# Substitutions in a minibinder against a DCD domain-containing protein

The target is a DCD domain-containing protein from Pentapetalae, possibly just one domain of it.

Target sequence: MKMDSRVFCKKKVSGFFPEDGAIFMSNRSTLKECFERSLFGLPDTFSGFVKNVKAGMILFLFEFEERKLYGVFKAITDGGMNIVPHAYASSGKQYPSQVKFTTILHCDPLFEDEFCDVIRDNYFSTYKFNFGLCKDQKVLCGFSIQENMKFHTLFIRREREKESGIFRL

Starting binder: SREREREEREIERTKERLRERVRERARALGFSEEAIEQAVAQAEDDFQYQVLFWDGPLAELRDAVVPYVLRTRQ

Modelled complex:
């Protein structure tokens, strides 16, 4: 029997495959290795999803035990199988569906109540959503991730305005 | 919320049953104890990832994961 995440989805919903962005997934135990290797990895049942990821695509990482969303990342390879052989093996994990990434914006993670409205159309039950993103969602999801830094962003703008006023004085 | 907490408890109960079934089947197939625990760990990971997309009964997902993990690790 071949297990594919698409086979287990009983109805079509938005975001089944990556279009303009993608959310990858991790548990807490492998999260650090994802960042240390700059690599996302999923079980082989996700090979169909991952193979739709192209270099340059905007990516996010959903840590599903605490339900935190990390971002913002960009794929630097196409998604593929075993890009870094034996990655995650020291943790006893088999995550061969992989993509390398780079971080383009360092943000504090968002909890689900902070990002859920951005991807509301991807939800097919109360706590379950698809991880492919359309163009509008990848932009809005990026803004939503920055909401956890919302006060920092407003603070930075306010400091710039104060510096301009000081220069005039 | 209480609804999410109830779902999480149901997932954890199903994972316990998953571990039991993987152990039973792997022992019957002659796996060493080390190979049994590796299969159990992979089954938990596969189940937890698939739960993210699964909107049917958890018992059906569990029953699909058991043979899959053992087939792909032999």

All structures and binding changes here are computed, and none is confirmed by measurement.

## Design 1

Binder R4 contacts target R67, E112 and Y127, Q50 hydrogen-bonds to target T45, and V65 makes no steady contact. In what direction, if any, would R4K/Q50I/V65I move binding relative to the reference (the best design so far, initially the starting binder)?

Prediction: Sharply downward. K4 keeps only Y127, losing the E112 salt bridge, and I50 touches T45 without hydrogen bonding. Either polar loss could matter.

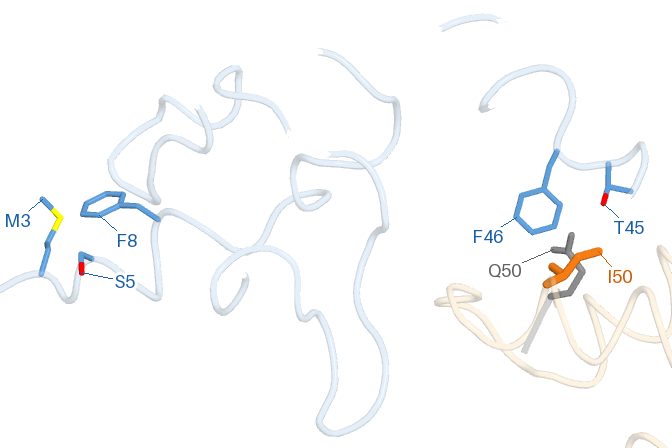
Q50I near target T45 and F46, with the old side chain gray, the new one orange and target residues blue. These views use one predicted model apiece and draw its polar contacts as dashes; a bond that most other predictions lack is treated as absent in the text.

## Design 2

Binder Q48 rests against target F64, and D55 against target F124. Does Q48L/D55V hold on as well as the reference?

Prediction: No, far less well. Both contacts survive and V55 adds target F8, so the contacts leave the drop unexplained.

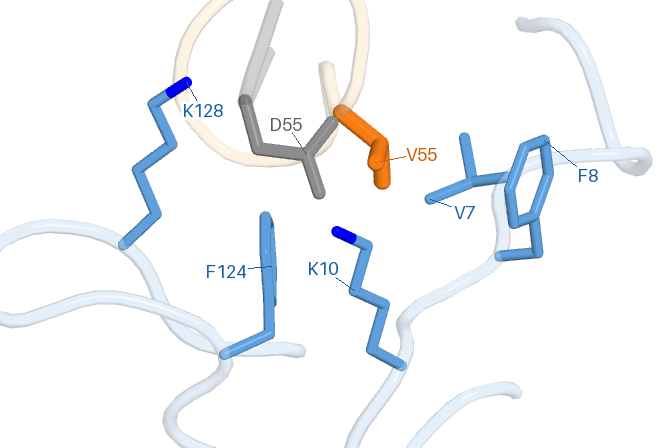
D55V near target F8 and F124.

## Design 3

Binder E7 touches target Y127, D45 pairs with target K93 and Y95, and A64 grazes target F8. How is binding affected by E7V/D45W/A64F?

Prediction: Very negatively, with no reliable binding arrangement. Tryptophan cannot replace the salt bridge to K93, one possible cause.

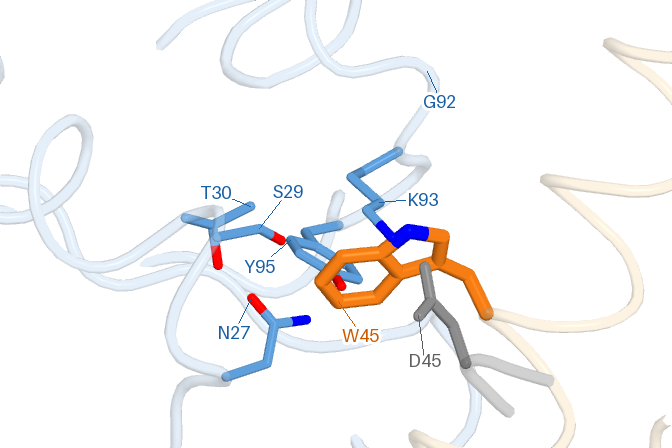
D45W overlaid on the reference pose, near target K93 and Y95.

## Design 4

Binder Y49 nestles among target M25, L42, P43, F46, F64 and Y95. Binder A64 grazes target F8, and Y68 contacts target D44 and T45. Which way would Y49K/A64Q/Y68H move binding?

Prediction: Downward, and the binder shifts. K49 loses M25 and Y95, while H68 keeps only the hydrogen bond to D44. A charge probably suits position 49's hydrophobic pocket poorly.

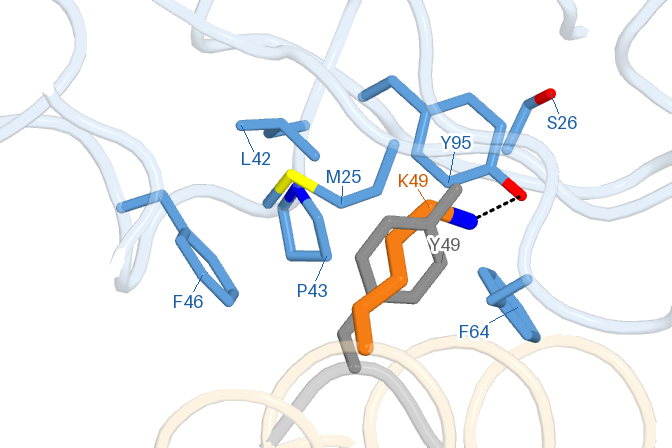
Y49K near target M25, F46 and Y95.

## Design 5

Binder E7 touches target Y127, and L52 lies against target M25, F64 and F131. Does E7D/L52R hold on as well?

Prediction: No, much less well, and no dependable pose emerges. Burying arginine among nonpolar residues is the likelier cause.

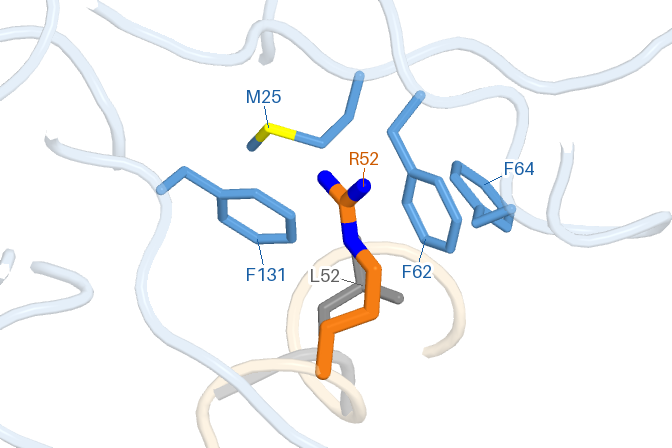
L52R overlaid on the reference pose, near target M25, F64 and F131.

## Design 6

Binder E60, in helix 3, has no steady target contact. How does E60W affect binding?

Prediction: Very negatively, leaving the pose uncertain. The contacts offer no explanation.

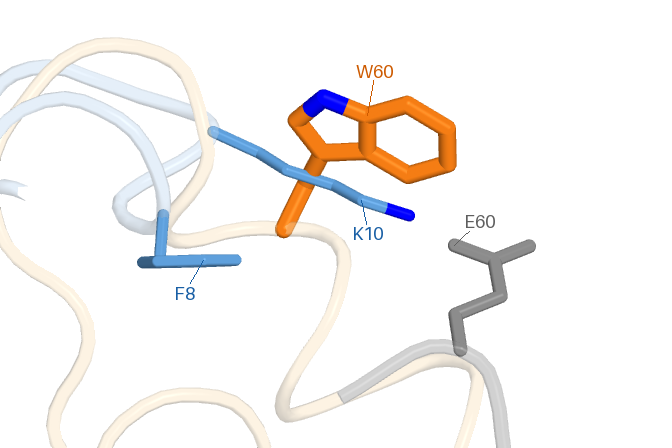
E60W overlaid on the reference pose, near target F8 and K10.

## Design 7

Binder L52 meets target M25, F64 and F131, while Y68 meets target D44 and T45. In what direction would L52F/Y68R move binding?

Prediction: Downward. F52 adds target F62, but R68 loses both partners and the binder shifts, separating its Y49 from F64. The larger ring may crowd the pocket.

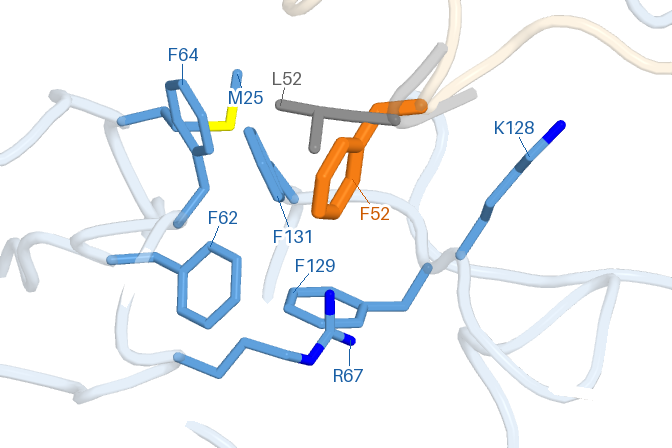
L52F near target M25, F62, F64 and F131.

## Design 8

In helix 3, binder L61 and A64 graze target F8, and V65 has no steady contact. Does L61A/A64S/V65S hold on as well?

Prediction: No, less well. None of the new residues makes steady contact, the pose moves, and binder Y68 loses its hydrogen bond to target D44. Smaller side chains may loosen the binder's own packing.

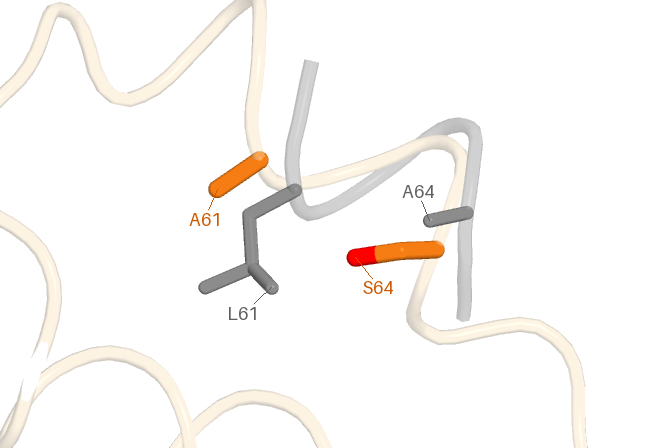
A64S and L61A, with the old binder overlaid on the new pose.

## Design 9

Binder R4 and E7 both touch target Y127, R4 also meets target R67 and E112, and P57 has no steady contact. How does R4A/E7L/P57Y affect binding?

Prediction: Very negatively, with no trustworthy pose. Removing helix 1's charged contacts or the loop's rigid proline could be responsible.

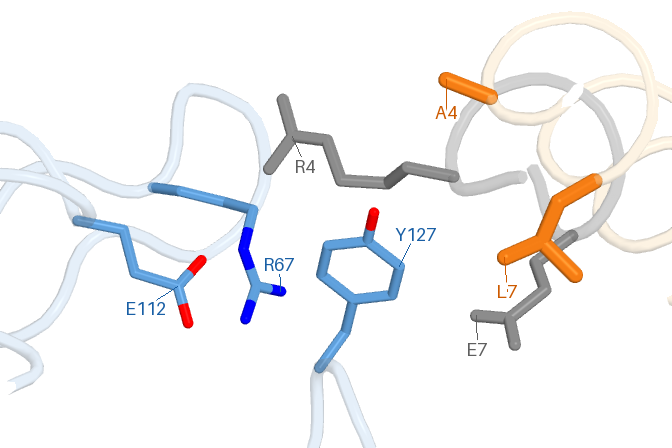
R4A/E7L overlaid on the reference pose, near target R67, E112 and Y127.

## Design 10

Binder D46 grazes target P43, and L61 grazes target F8. Which way would D46E/L61I move binding?

Prediction: Upward, making this the reference. E46 packs against and hydrogen-bonds to target T45, plausibly through its longer reach. I61 makes no steady contact.

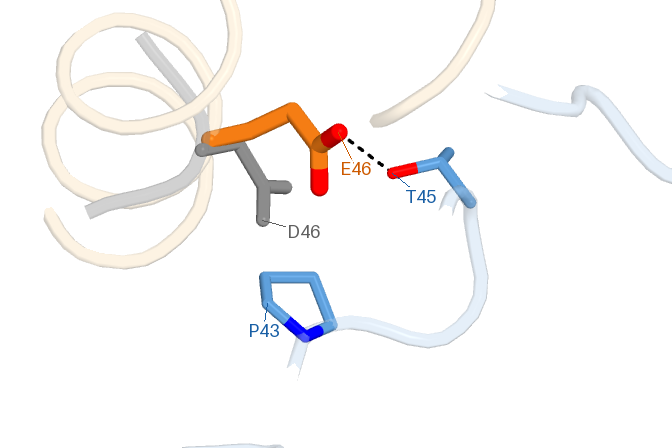
D46E near target P43 and T45.

## Design 11

Binder E7 now only brushes target Y127 and K128. Does E7R hold on as well?

Prediction: No, less well. R7 finds no steady partner, perhaps because K128 repels its positive charge.

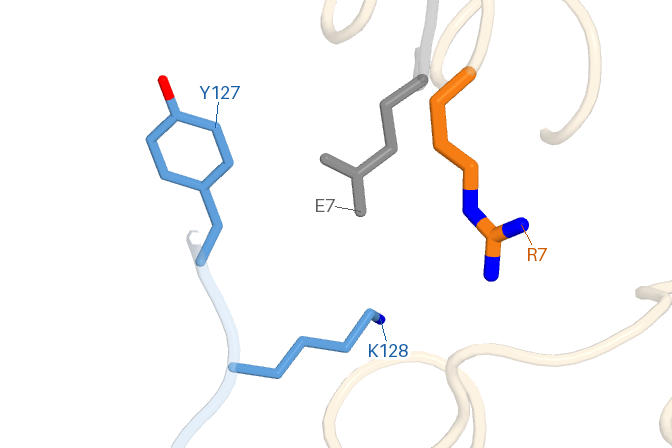
E7R near target Y127 and K128.

## Design 12

Binder E46 hydrogen-bonds to target T45. How does E46D affect binding?

Prediction: Negatively. D46 loses T45 and merely skims target P43. With I61 retained and the charge unchanged, this suggests that glutamate's extra methylene contributes to design 10's gain.

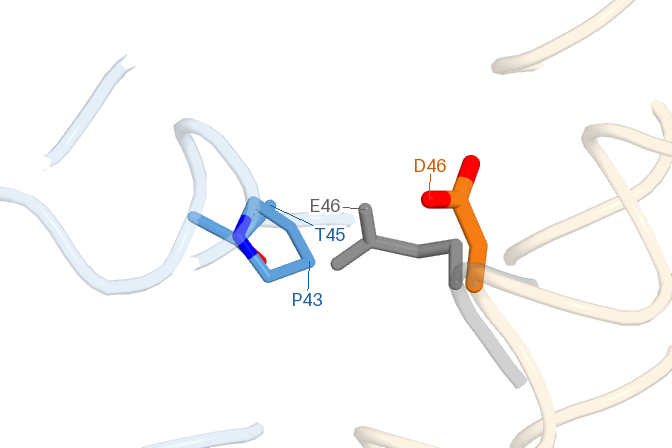
E46D near target P43 and T45.

## Design 13

Binder L52 sits against target M25 and F64. In what direction would L52V move binding?

Prediction: Steeply downward, with no reliable pose. Valine is shorter and less comfortable in helices. Together with the arginine and phenylalanine designs, this suggests that shape matters here as well as hydrophobicity.

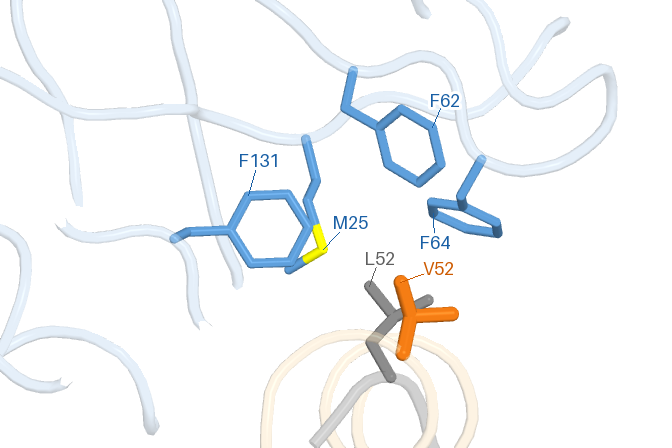
L52V overlaid on the reference pose, near target M25 and F64.

## Design 14

Binder F53 contacts target M25, F46 and F131, D55 touches target F124, and R62 has no steady contact. Does F53V/D55K/R62M hold on as well?

Prediction: Yes, even better, and it becomes the reference. V53 keeps F46 and F131, K55 keeps F124, and M62 has no steady partner. The contacts neither explain the gain nor single out a substitution.

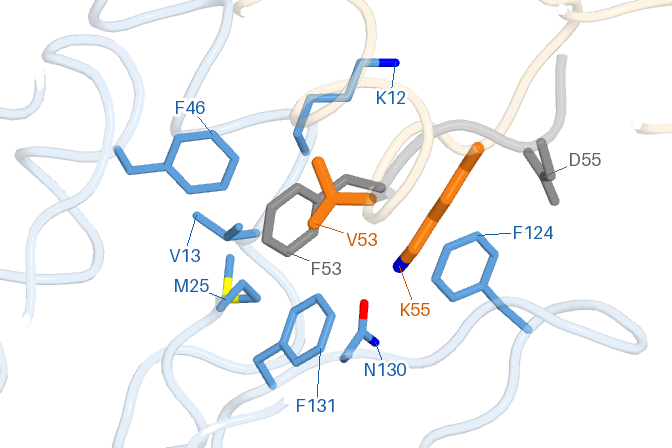
F53V/D55K near target F46, F124 and F131.

## Design 15

Binder Y49 fills the pocket around target M25 and L42, V53 touches target F46 and F131, and K55 touches target F124. How does Y49L/V53Y/K55W affect binding?

Prediction: Very negatively, and the binder moves. L49 loses M25 and L42, Y53 loses F131, and W55 keeps F124. Poorer filling of the hydrophobic patch is a plausible reason.

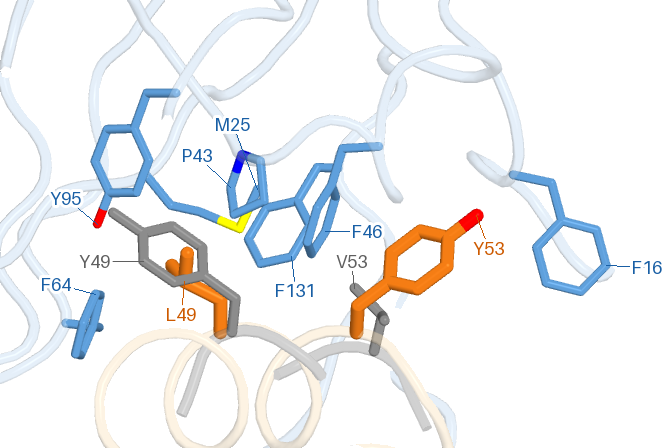
Y49L/V53Y near target M25, F46 and F131.

## Design 16

Binder V51 makes a backbone hydrogen bond to target K128. Which way would V51A move binding?

Prediction: Upward, giving a new reference. The bond persists, binder E7 gains packing with K128, and binder Q38 and Q42 reach target Q94, though binder D45 loses its hydrogen bond to target Y95. Alanine may stabilize the helix or permit a closer approach.

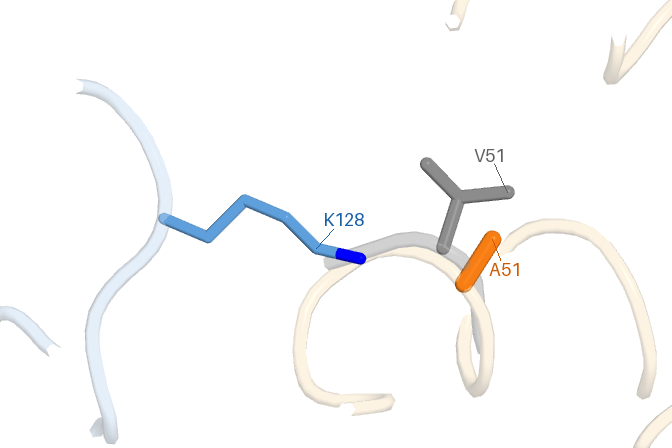
V51A near target K128.

## Design 17

Binder Y49 occupies its pocket, including target L42, and hydrogen-bonds to target Y95, while V66 has no steady contact. Does Y49H/V66I hold on as well?

Prediction: No, far less well. H49 loses L42 and the hydrogen bond, and I66 has no steady partner. The smaller, more polar ring probably fits less snugly.

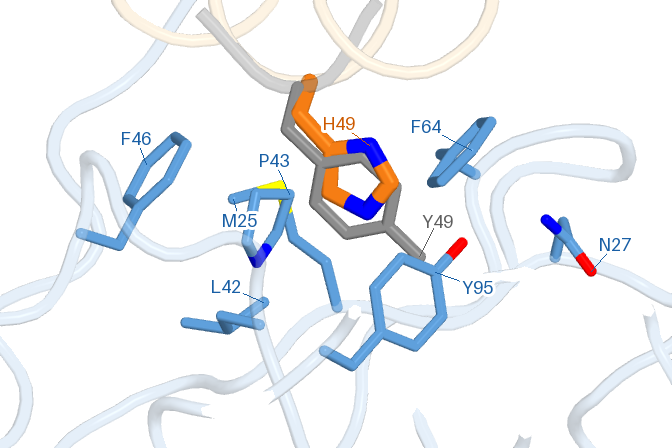
Y49H near target M25, L42 and Y95.

## What the target favors

Design 16 is best overall, carrying D46E/V51A/F53V/D55K/L61I/R62M, and is predicted to bind far better than the starting binder.

Final binder: SREREREEREIERTKERLRERVRERARALGFSEEAIEQAVAQAEDEFQYQALVWKGPLAEIMDAVVPYVLRTRQ

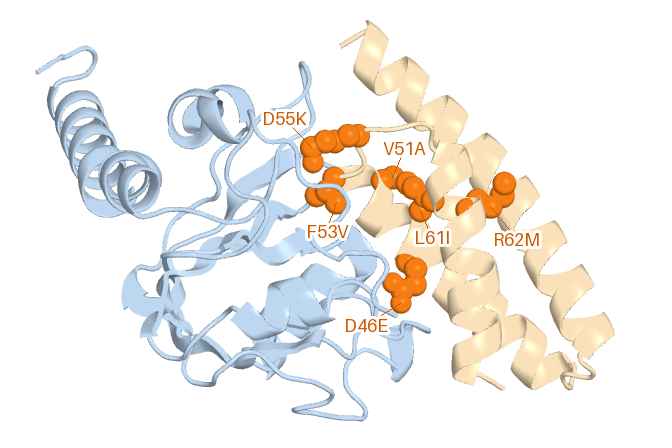
The final complex, with the target pale blue, the binder pale orange and side chains that differ from the start as orange spheres.

The predictions favor a closely fitted hydrophobic face on helix 2, with binder Y49 and L52 against target M25 and F64, and V53 against target F46 and F131. Every design replacing Y49 or L52 fares worse, though only L52V is tested alone. Alanine is preferred to valine at binder position 51, where the contact is through the backbone.

Around this core, the models favor glutamate at binder position 46 to reach target T45, and glutamate over arginine at position 7 near target K128. The best design also keeps R4 against target Y127, D45 paired with target K93, Q50 bonded to T45 and Y68 bonded to target D44, although none is tested individually.

The predictions argue against charges in the hydrophobic patch, shortening binder E46 or L52, and placing tryptophan at binder position 60, even though that position makes no steady contact.